Mutational analysis of a nanobody modelled against an IS110 family transposase

The target was an IS110 family transposase from Flavobacteriaceae, possibly a single domain of it: MKNEILKLSLGVDVSKETLAVCLCRLTARLTKEFEDPFEVSNDLSGFKKLVKWLLKNASSPEDIVVVMESTGIYHEALVYHLYGEGFPVSVMQSGRVKRYAQSLDQRSKTDALDSRMLAMLGCERELALWSHQIQYYVS

The starting binder was a nanobody, numbered here sequentially along its chain: DVQLVESGGGLVQPGGSLRLSCAASESIAGIDLLAWYRQGPGEQRELVAVIRRTGKTWYADSVKGRFTISRDNAKNMVYLLMSNLRPEDTAVYYCNRIGYEPWGQGTQVTVSS

Co-folded model of the target and the binder:
């Protein structure tokens, strides 16, 4: 039985030193399937490992929306790296993430759940994408 | 609060073609998953076709090769080109974002000789 994938979403729980990640697949039956979460380092070496892994799960970067919470400055290097690799990235304010978490009648349990919740959010919602905006002059 | 209004339905003979239109009240450029659904007599609403912001598409097996979904972000339109229509394609067709509750009135397609 074929269960085709409509959308991919990667949730990223960003810490000073580590990235906890979880991939969610939205199927054509409108169900969500999750990969087991894992961690990489929050540095260039970890970013490269993450990108390599993501590209094994999709034919191009644009197929995966990456979702994370704003965490002061610790997410910024990752955001620039993923944007430069062509991934759509959404950086959410903590208040919005908290409201979404509260709306779920979910099996909330551990710190790893935060990356799963973010991945689920990316599959369930249309999120504003981060962009490197350049303000144009009007002379 | 994007409103999506379907049009272009009608009566056609088996083997015929129709193009359905879906006009959006606001920009669709930022909307990723846009879809056509249909509901036949006495049946549940089913997903027929999906188009992503990237242009990638998905089709239900029952319509694959016969239907083509497209989007025109500049005109805020979604289309469904239906070819080689069969009596089984008779349904009310709806355009919507995946995961959103408000439904339009739909547009009736009737395939009958």

All structures and effects on binding described below were predicted by computation, and none was measured in a laboratory.

The first step introduced I98V+G99L into the binder's CDR3, where I98 rested against target L30 and G99 made no steady contact. Per the model, the pair probably boosted affinity, and the variant became the baseline. V98 only grazed target L26 and L30, while L99 packed against target L26 and E124. Added nonpolar contact was a plausible cause, although the mutations were not tested separately.

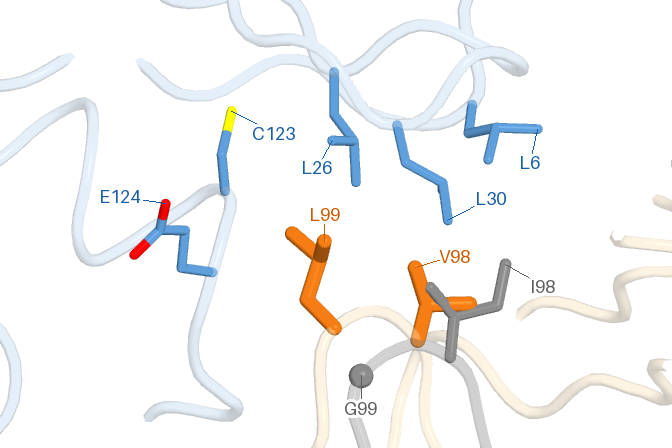
I98V+G99L beside target L26, L30 and E124, with old side chains in gray, new ones in orange and target residues in blue. Each close-up shows one of several predicted models, with close polar atoms joined by dashes; the text follows the consensus of the predictions, so the two can differ.

The second step made G30H in CDR1, at a glycine that only brushed target E126. When it was applied, predicted binding stayed about the same, and the baseline was kept. Histidine reached the target no better than glycine, suggesting a peripheral position. The backbone hydrogen bond from binder L33 to target E126 disappeared without evident cost.

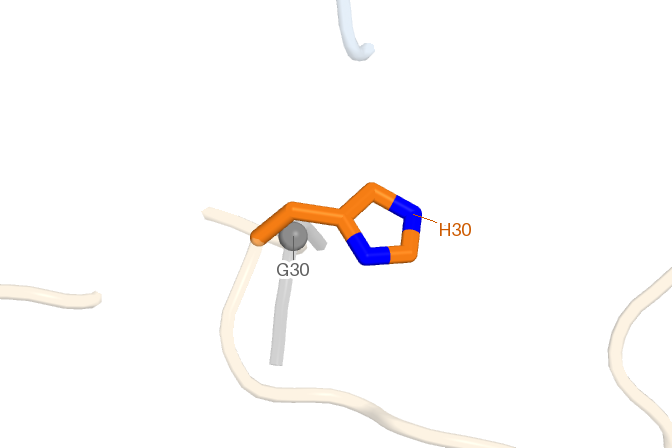
G30H, with no target residue near enough to be drawn.

The third step combined L33R+R52Q. Both original residues, L33 in CDR1 and R52 in CDR2, lay against target K7, and L33 also had its backbone hydrogen bond to target E126. Judged against the baseline, the variant's predicted hold was far looser, and it was discarded. It could not be placed reliably on the target. An arginine near K7 may have been repelled, but the loss of R52 could equally have been responsible.

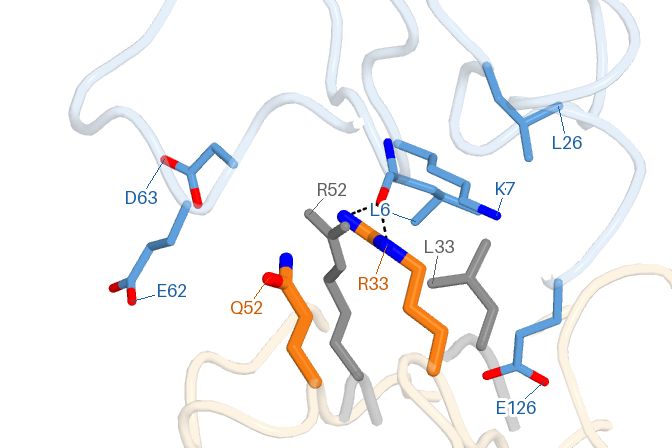
L33R+R52Q with target L6, K7, D63 and E126.

The fourth step made R53I+W58R in CDR2. R53 scarcely reached target L129, whereas W58 hydrogen-bonded to target E4 and lay across E4, L6 and A28. With both mutations in place, predicted binding fell sharply, so neither was retained. I53 had no steady contact, and R58 formed a salt bridge with E4 and still touched L6, but no longer A28. Binder L33 lost its bond to target E126, while binder R97 gained a salt bridge there and binder L47 met target M1. The new charge pairs may have been poor compensation for the broad indole ring, though R53I could also have contributed.

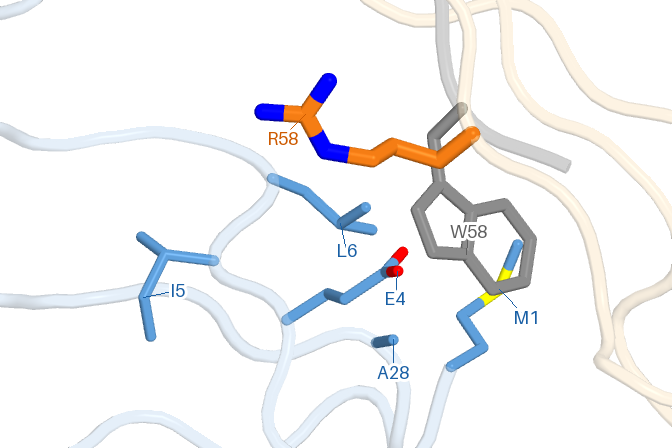
W58R with target M1, E4, L6 and A28.

The fifth step tested T54I, at a CDR2 residue in marginal contact with target E62. Per the model, it probably left affinity about where it was, and the baseline stood. Isoleucine packed more fully on E62 and binder R97 paired with target E126, but binder D32 and L33 lost their backbone hydrogen bonds to E126. These gains and losses may have cancelled.

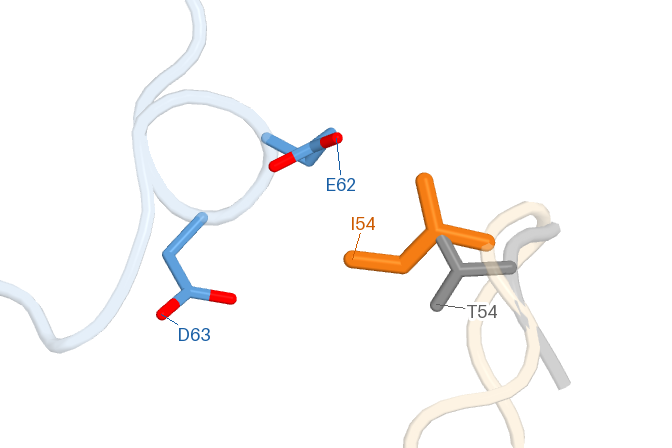
T54I with target E62 and D63.

The sixth step reversed a CDR1 charge with D32K. The aspartate formed a salt bridge with target K7 and a backbone hydrogen bond to target E126, whose like charge lay close by. With this mutation applied, binding was expected to weaken greatly, and it was rejected. No dependable bound arrangement emerged. Lysine probably turned the attraction to K7 into repulsion.

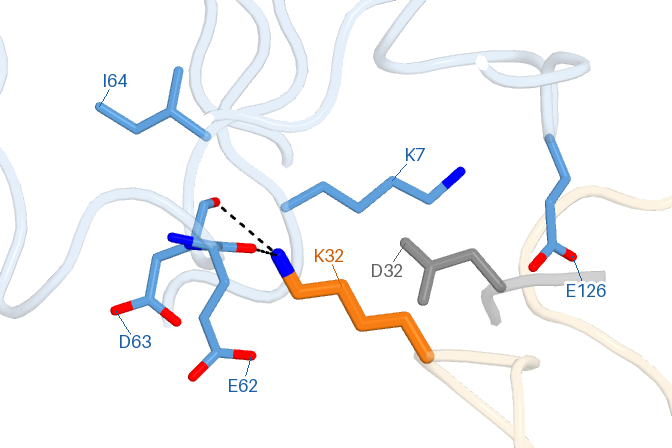
D32K with target K7, E62, D63 and E126.

The seventh step replaced the same aspartate, situated between target K7 and E126, through D32N. Judged against the baseline, the modelled hold was firmer, and this variant became the new baseline. Asparagine gave up the salt bridge but kept the backbone bond to E126. Binder R52 gained a hydrogen bond to the backbone of target I5 and packing on target L6, and binder L99 settled onto target L30. A neutral residue apparently suited a site flanked by opposite charges, since it was repelled by neither.

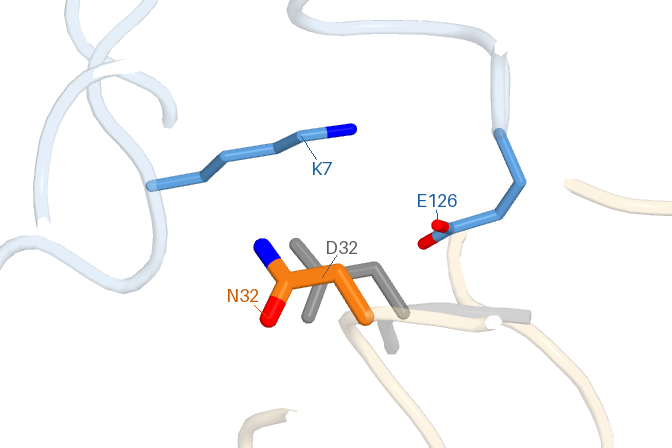
D32N with target K7 and E126.

The eighth step introduced I31F+N32K+Y100R. In CDR1, I31 packed on target E126 and N32 made a backbone hydrogen bond to it. In CDR3, Y100 lay against target R125 and E126 and hydrogen-bonded to the E126 backbone. With these mutations in place, predicted binding dropped steeply, and all were discarded. The binder's position became too uncertain to assign contacts. Lysine at position 32 had already been damaging alone, so the effects of the other mutations could not be read.

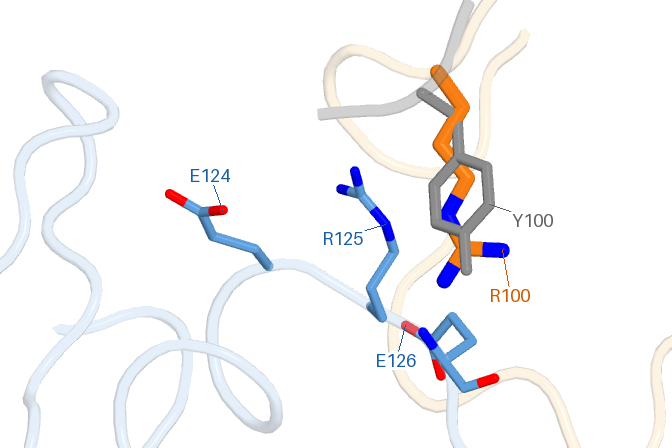
Y100R with target E124, R125 and E126, shown with the variant laid onto the earlier design's pose.

The ninth step made L99N, at the CDR3 leucine that packed on target L26, L30 and E124. Per the model, it probably lowered affinity, and leucine was kept. Asparagine only skimmed those residues and target C123. A polar amide beside the target's leucines may have shed water without receiving hydrogen bonds in return.

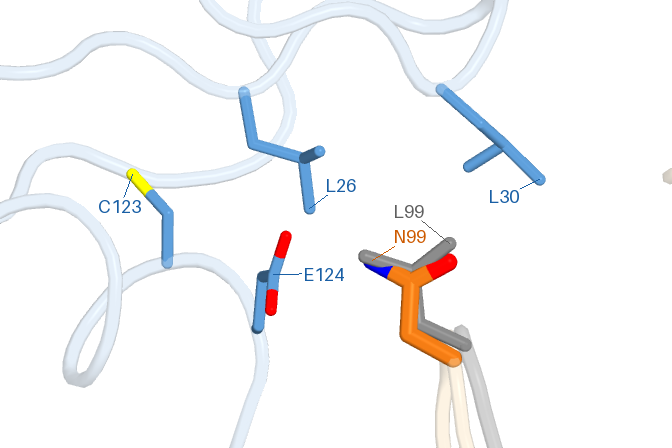
L99N with target L26, L30, C123 and E124.

The tenth step combined L33I+R53K+Y100H. Binder L33 contacted target K7 and E126, R53 lightly touched target E62, P88 and L129, and Y100 engaged target R125 and E126. When the set was applied, the computed interaction weakened greatly, and the baseline was unchanged. The model found no trustworthy placement. Although each substitution was fairly conservative, altered shapes at positions 33 and 100 may have disturbed the fit around E126; no single mutation could be blamed.

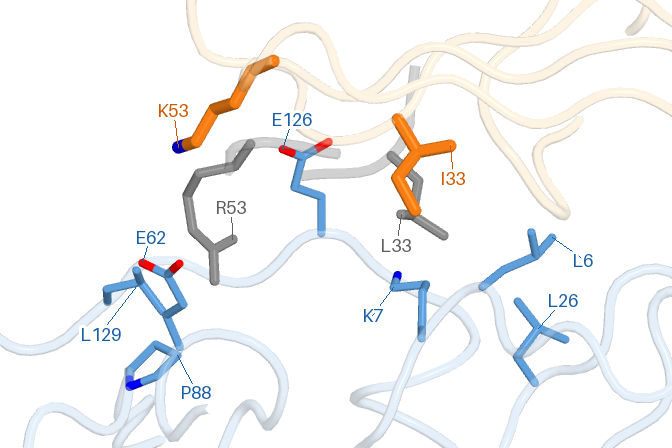
L33I+R53K with target L6, K7, E62, P88, E126 and L129.

The eleventh step tested W58Y, at the CDR2 tryptophan that covered target E4, L6 and A28 and hydrogen-bonded to E4. Judged against the baseline, the predicted hold was much looser, and tryptophan stayed. Tyrosine packed on the same residues but lacked the hydrogen bond, and in another loop binder Y100 lost its packing on target R125 and its bond to the E126 backbone. Together with the earlier arginine variant, this suggested that the size and shape of tryptophan helped seat the whole binder.

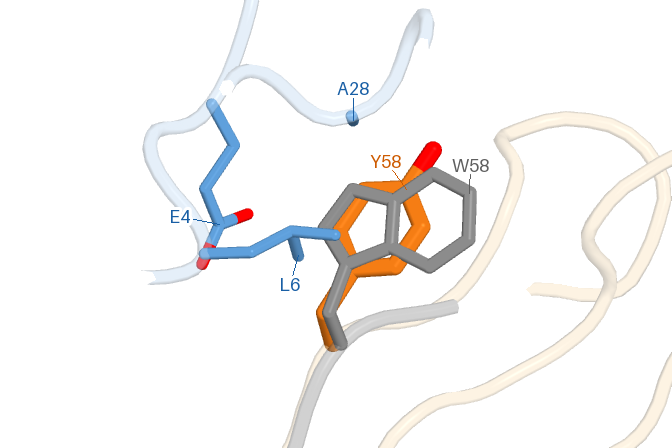
W58Y with target E4, L6 and A28.

The twelfth step made G30A+K56N+Y100R. Binder G30 grazed target E126, K56 in CDR2 formed a salt bridge with target D63, and Y100 lay on target R125 and E126. With these in place, modelled binding fell a long way, and the variant was set aside. A30 remained marginal, N56 had no steady contact, and R100 packed against the like-charged R125 without the bond to E126. The lost salt bridge and the new repulsion were both plausible causes.

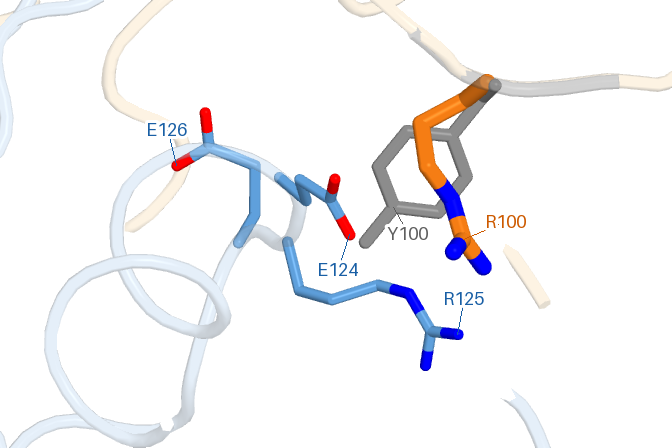
Y100R with target E124, R125 and E126.

The thirteenth step introduced R52H. This CDR2 arginine packed on target L6 and hydrogen-bonded to the backbone of target I5 and L6. Per the model, the mutation probably reduced affinity severely, and it was not adopted. Histidine made only glancing contact with target L6 and E62, and binder Y100 again lost its R125 packing and E126 hydrogen bond. The shorter side chain seemingly could not reach the backbone carbonyls that arginine had engaged.

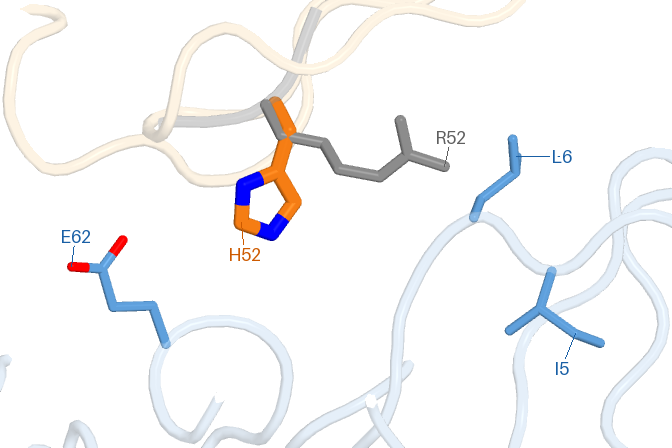
R52H with target I5, L6 and E62.

The fourteenth step made L99I, exchanging the binder leucine on target L26, L30 and E124 for its isomer. Once it was applied, binding was expected to weaken markedly, and the baseline remained. Isoleucine kept L26 and E124 but lost L30. Binder R97 came to rest on target E126, while Y100 lost its bond there and its packing on R125. Branching nearer the backbone may have shifted CDR3 and displaced the adjacent tyrosine.

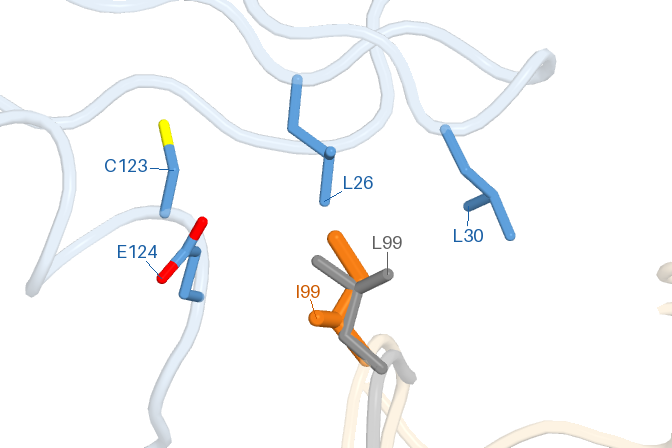
L99I with target L26, L30, C123 and E124.

The fifteenth step combined N32D+G55L. Binder N32 had a backbone hydrogen bond to target E126, and G55 in CDR2 had no steady contact. Judged against the baseline, the computed hold was looser, and the pair was dropped. D32 kept the bond but again set a negative charge near E126, and binder R52 lost its bond to target I5 and its packing on L6. Because L55 stayed clear of the target and these changes largely reversed those of the seventh step, aspartate was the likelier cause.

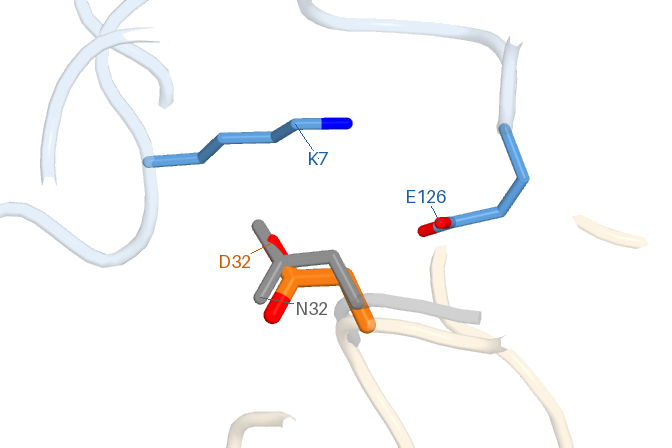
N32D with target K7 and E126.

The sixteenth step introduced G30N+N32Y+G55L. Binder G30 brushed target E126, N32 bonded to it through the backbone, and G55 lay away from the target. With these mutations in place, predicted binding rose, and the variant became the baseline. Y32 preserved the bond and added packing on target K7, N30 only grazed target E126 and L129, and L55 still made no steady contact. An uncharged ring lying along the lysine side chain offered a plausible explanation, but its contribution was not isolated.

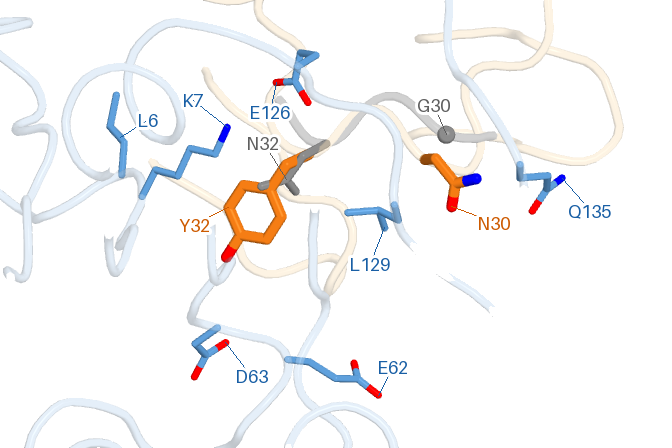
G30N+N32Y with target K7, E126 and L129.

The seventeenth step made R52K+V98M+L99A. Binder R52 held the backbone of target I5 and L6, while V98 lightly touched target L26, L30 and E124 and L99 packed on them. Per the model, the combination probably cut affinity sharply, and it was rejected. K52 retained its packing and hydrogen bond at L6 but not the bond to I5, M98 remained marginal, and A99 lost steady contact. Binder L33 also lost its bond to target E126, on which binder R97 now packed. Lysine may have been unable to span the backbone as arginine did, although the CDR3 mutations confounded this reading.

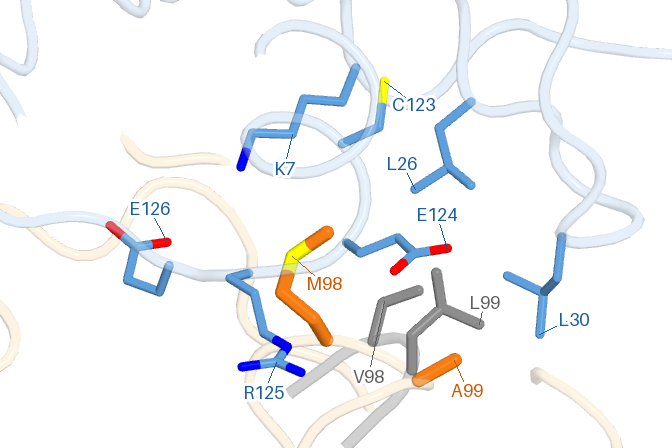
V98M+L99A with target L26, L30, C123 and E124.

The eighteenth step tested L99G, removing the binder side chain that lay on target L26, L30 and E124. When it was applied, predicted binding persisted essentially unchanged, and the baseline was kept. Glycine made no steady contact, so the contacts did not explain the result. Leucine was apparently dispensable in this background, which cautioned against crediting it with the first step's gain and suggested that asparagine and isoleucine had done harm by fitting poorly.

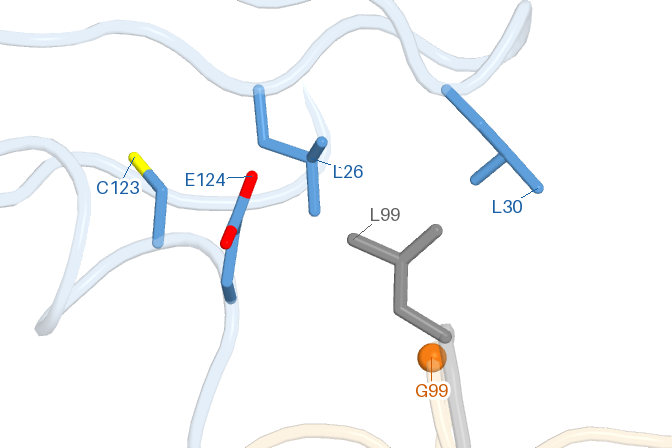
L99G with target L26, L30, C123 and E124.

The best design was therefore that of the sixteenth step, which differed from the start by G30N+D32Y+G55L+I98V+G99L. It was predicted to bind far better than the starting nanobody, with a confidently modelled interface. Its sequence was: DVQLVESGGGLVQPGGSLRLSCAASESIANIYLLAWYRQGPGEQRELVAVIRRTLKTWYADSVKGRFTISRDNAKNMVYLLMSNLRPEDTAVYYCNRVLYEPWGQGTQVTVSS

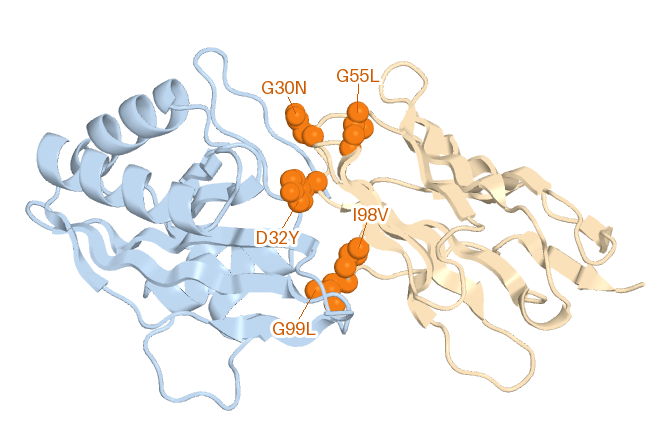
The final complex, with the target in pale blue, the binder in pale orange and side chains that differ from the start as orange spheres.

Overall, the predictions favored a binder that engaged both the target's N-terminal segment and its R125–E126 loop. At the former, they favored tryptophan at binder position 58 over target E4, L6 and A28, and arginine at 52 to reach the backbone of I5 and L6. Binder V50 and L33 added nonpolar packing on L6, and K56 paired with target D63 and bonded to S59, although these were never varied alone. At the loop, binder I31, Y32, L33 and Y100 gathered around target E126, and every variant that replaced Y100 or broke its contacts was predicted to bind far worse.

Between target K7 and E126, the predictions favored a neutral residue at binder position 32, either asparagine or tyrosine. Position 99, facing target L26 and L30, accepted leucine or glycine, and positions 30 and 54 tolerated the substitutions tried alone. The predictions argued against either charge at 32, asparagine or isoleucine at 99, smaller substitutes at 52 and 58 and, less directly, positive side chains facing target K7 or R125.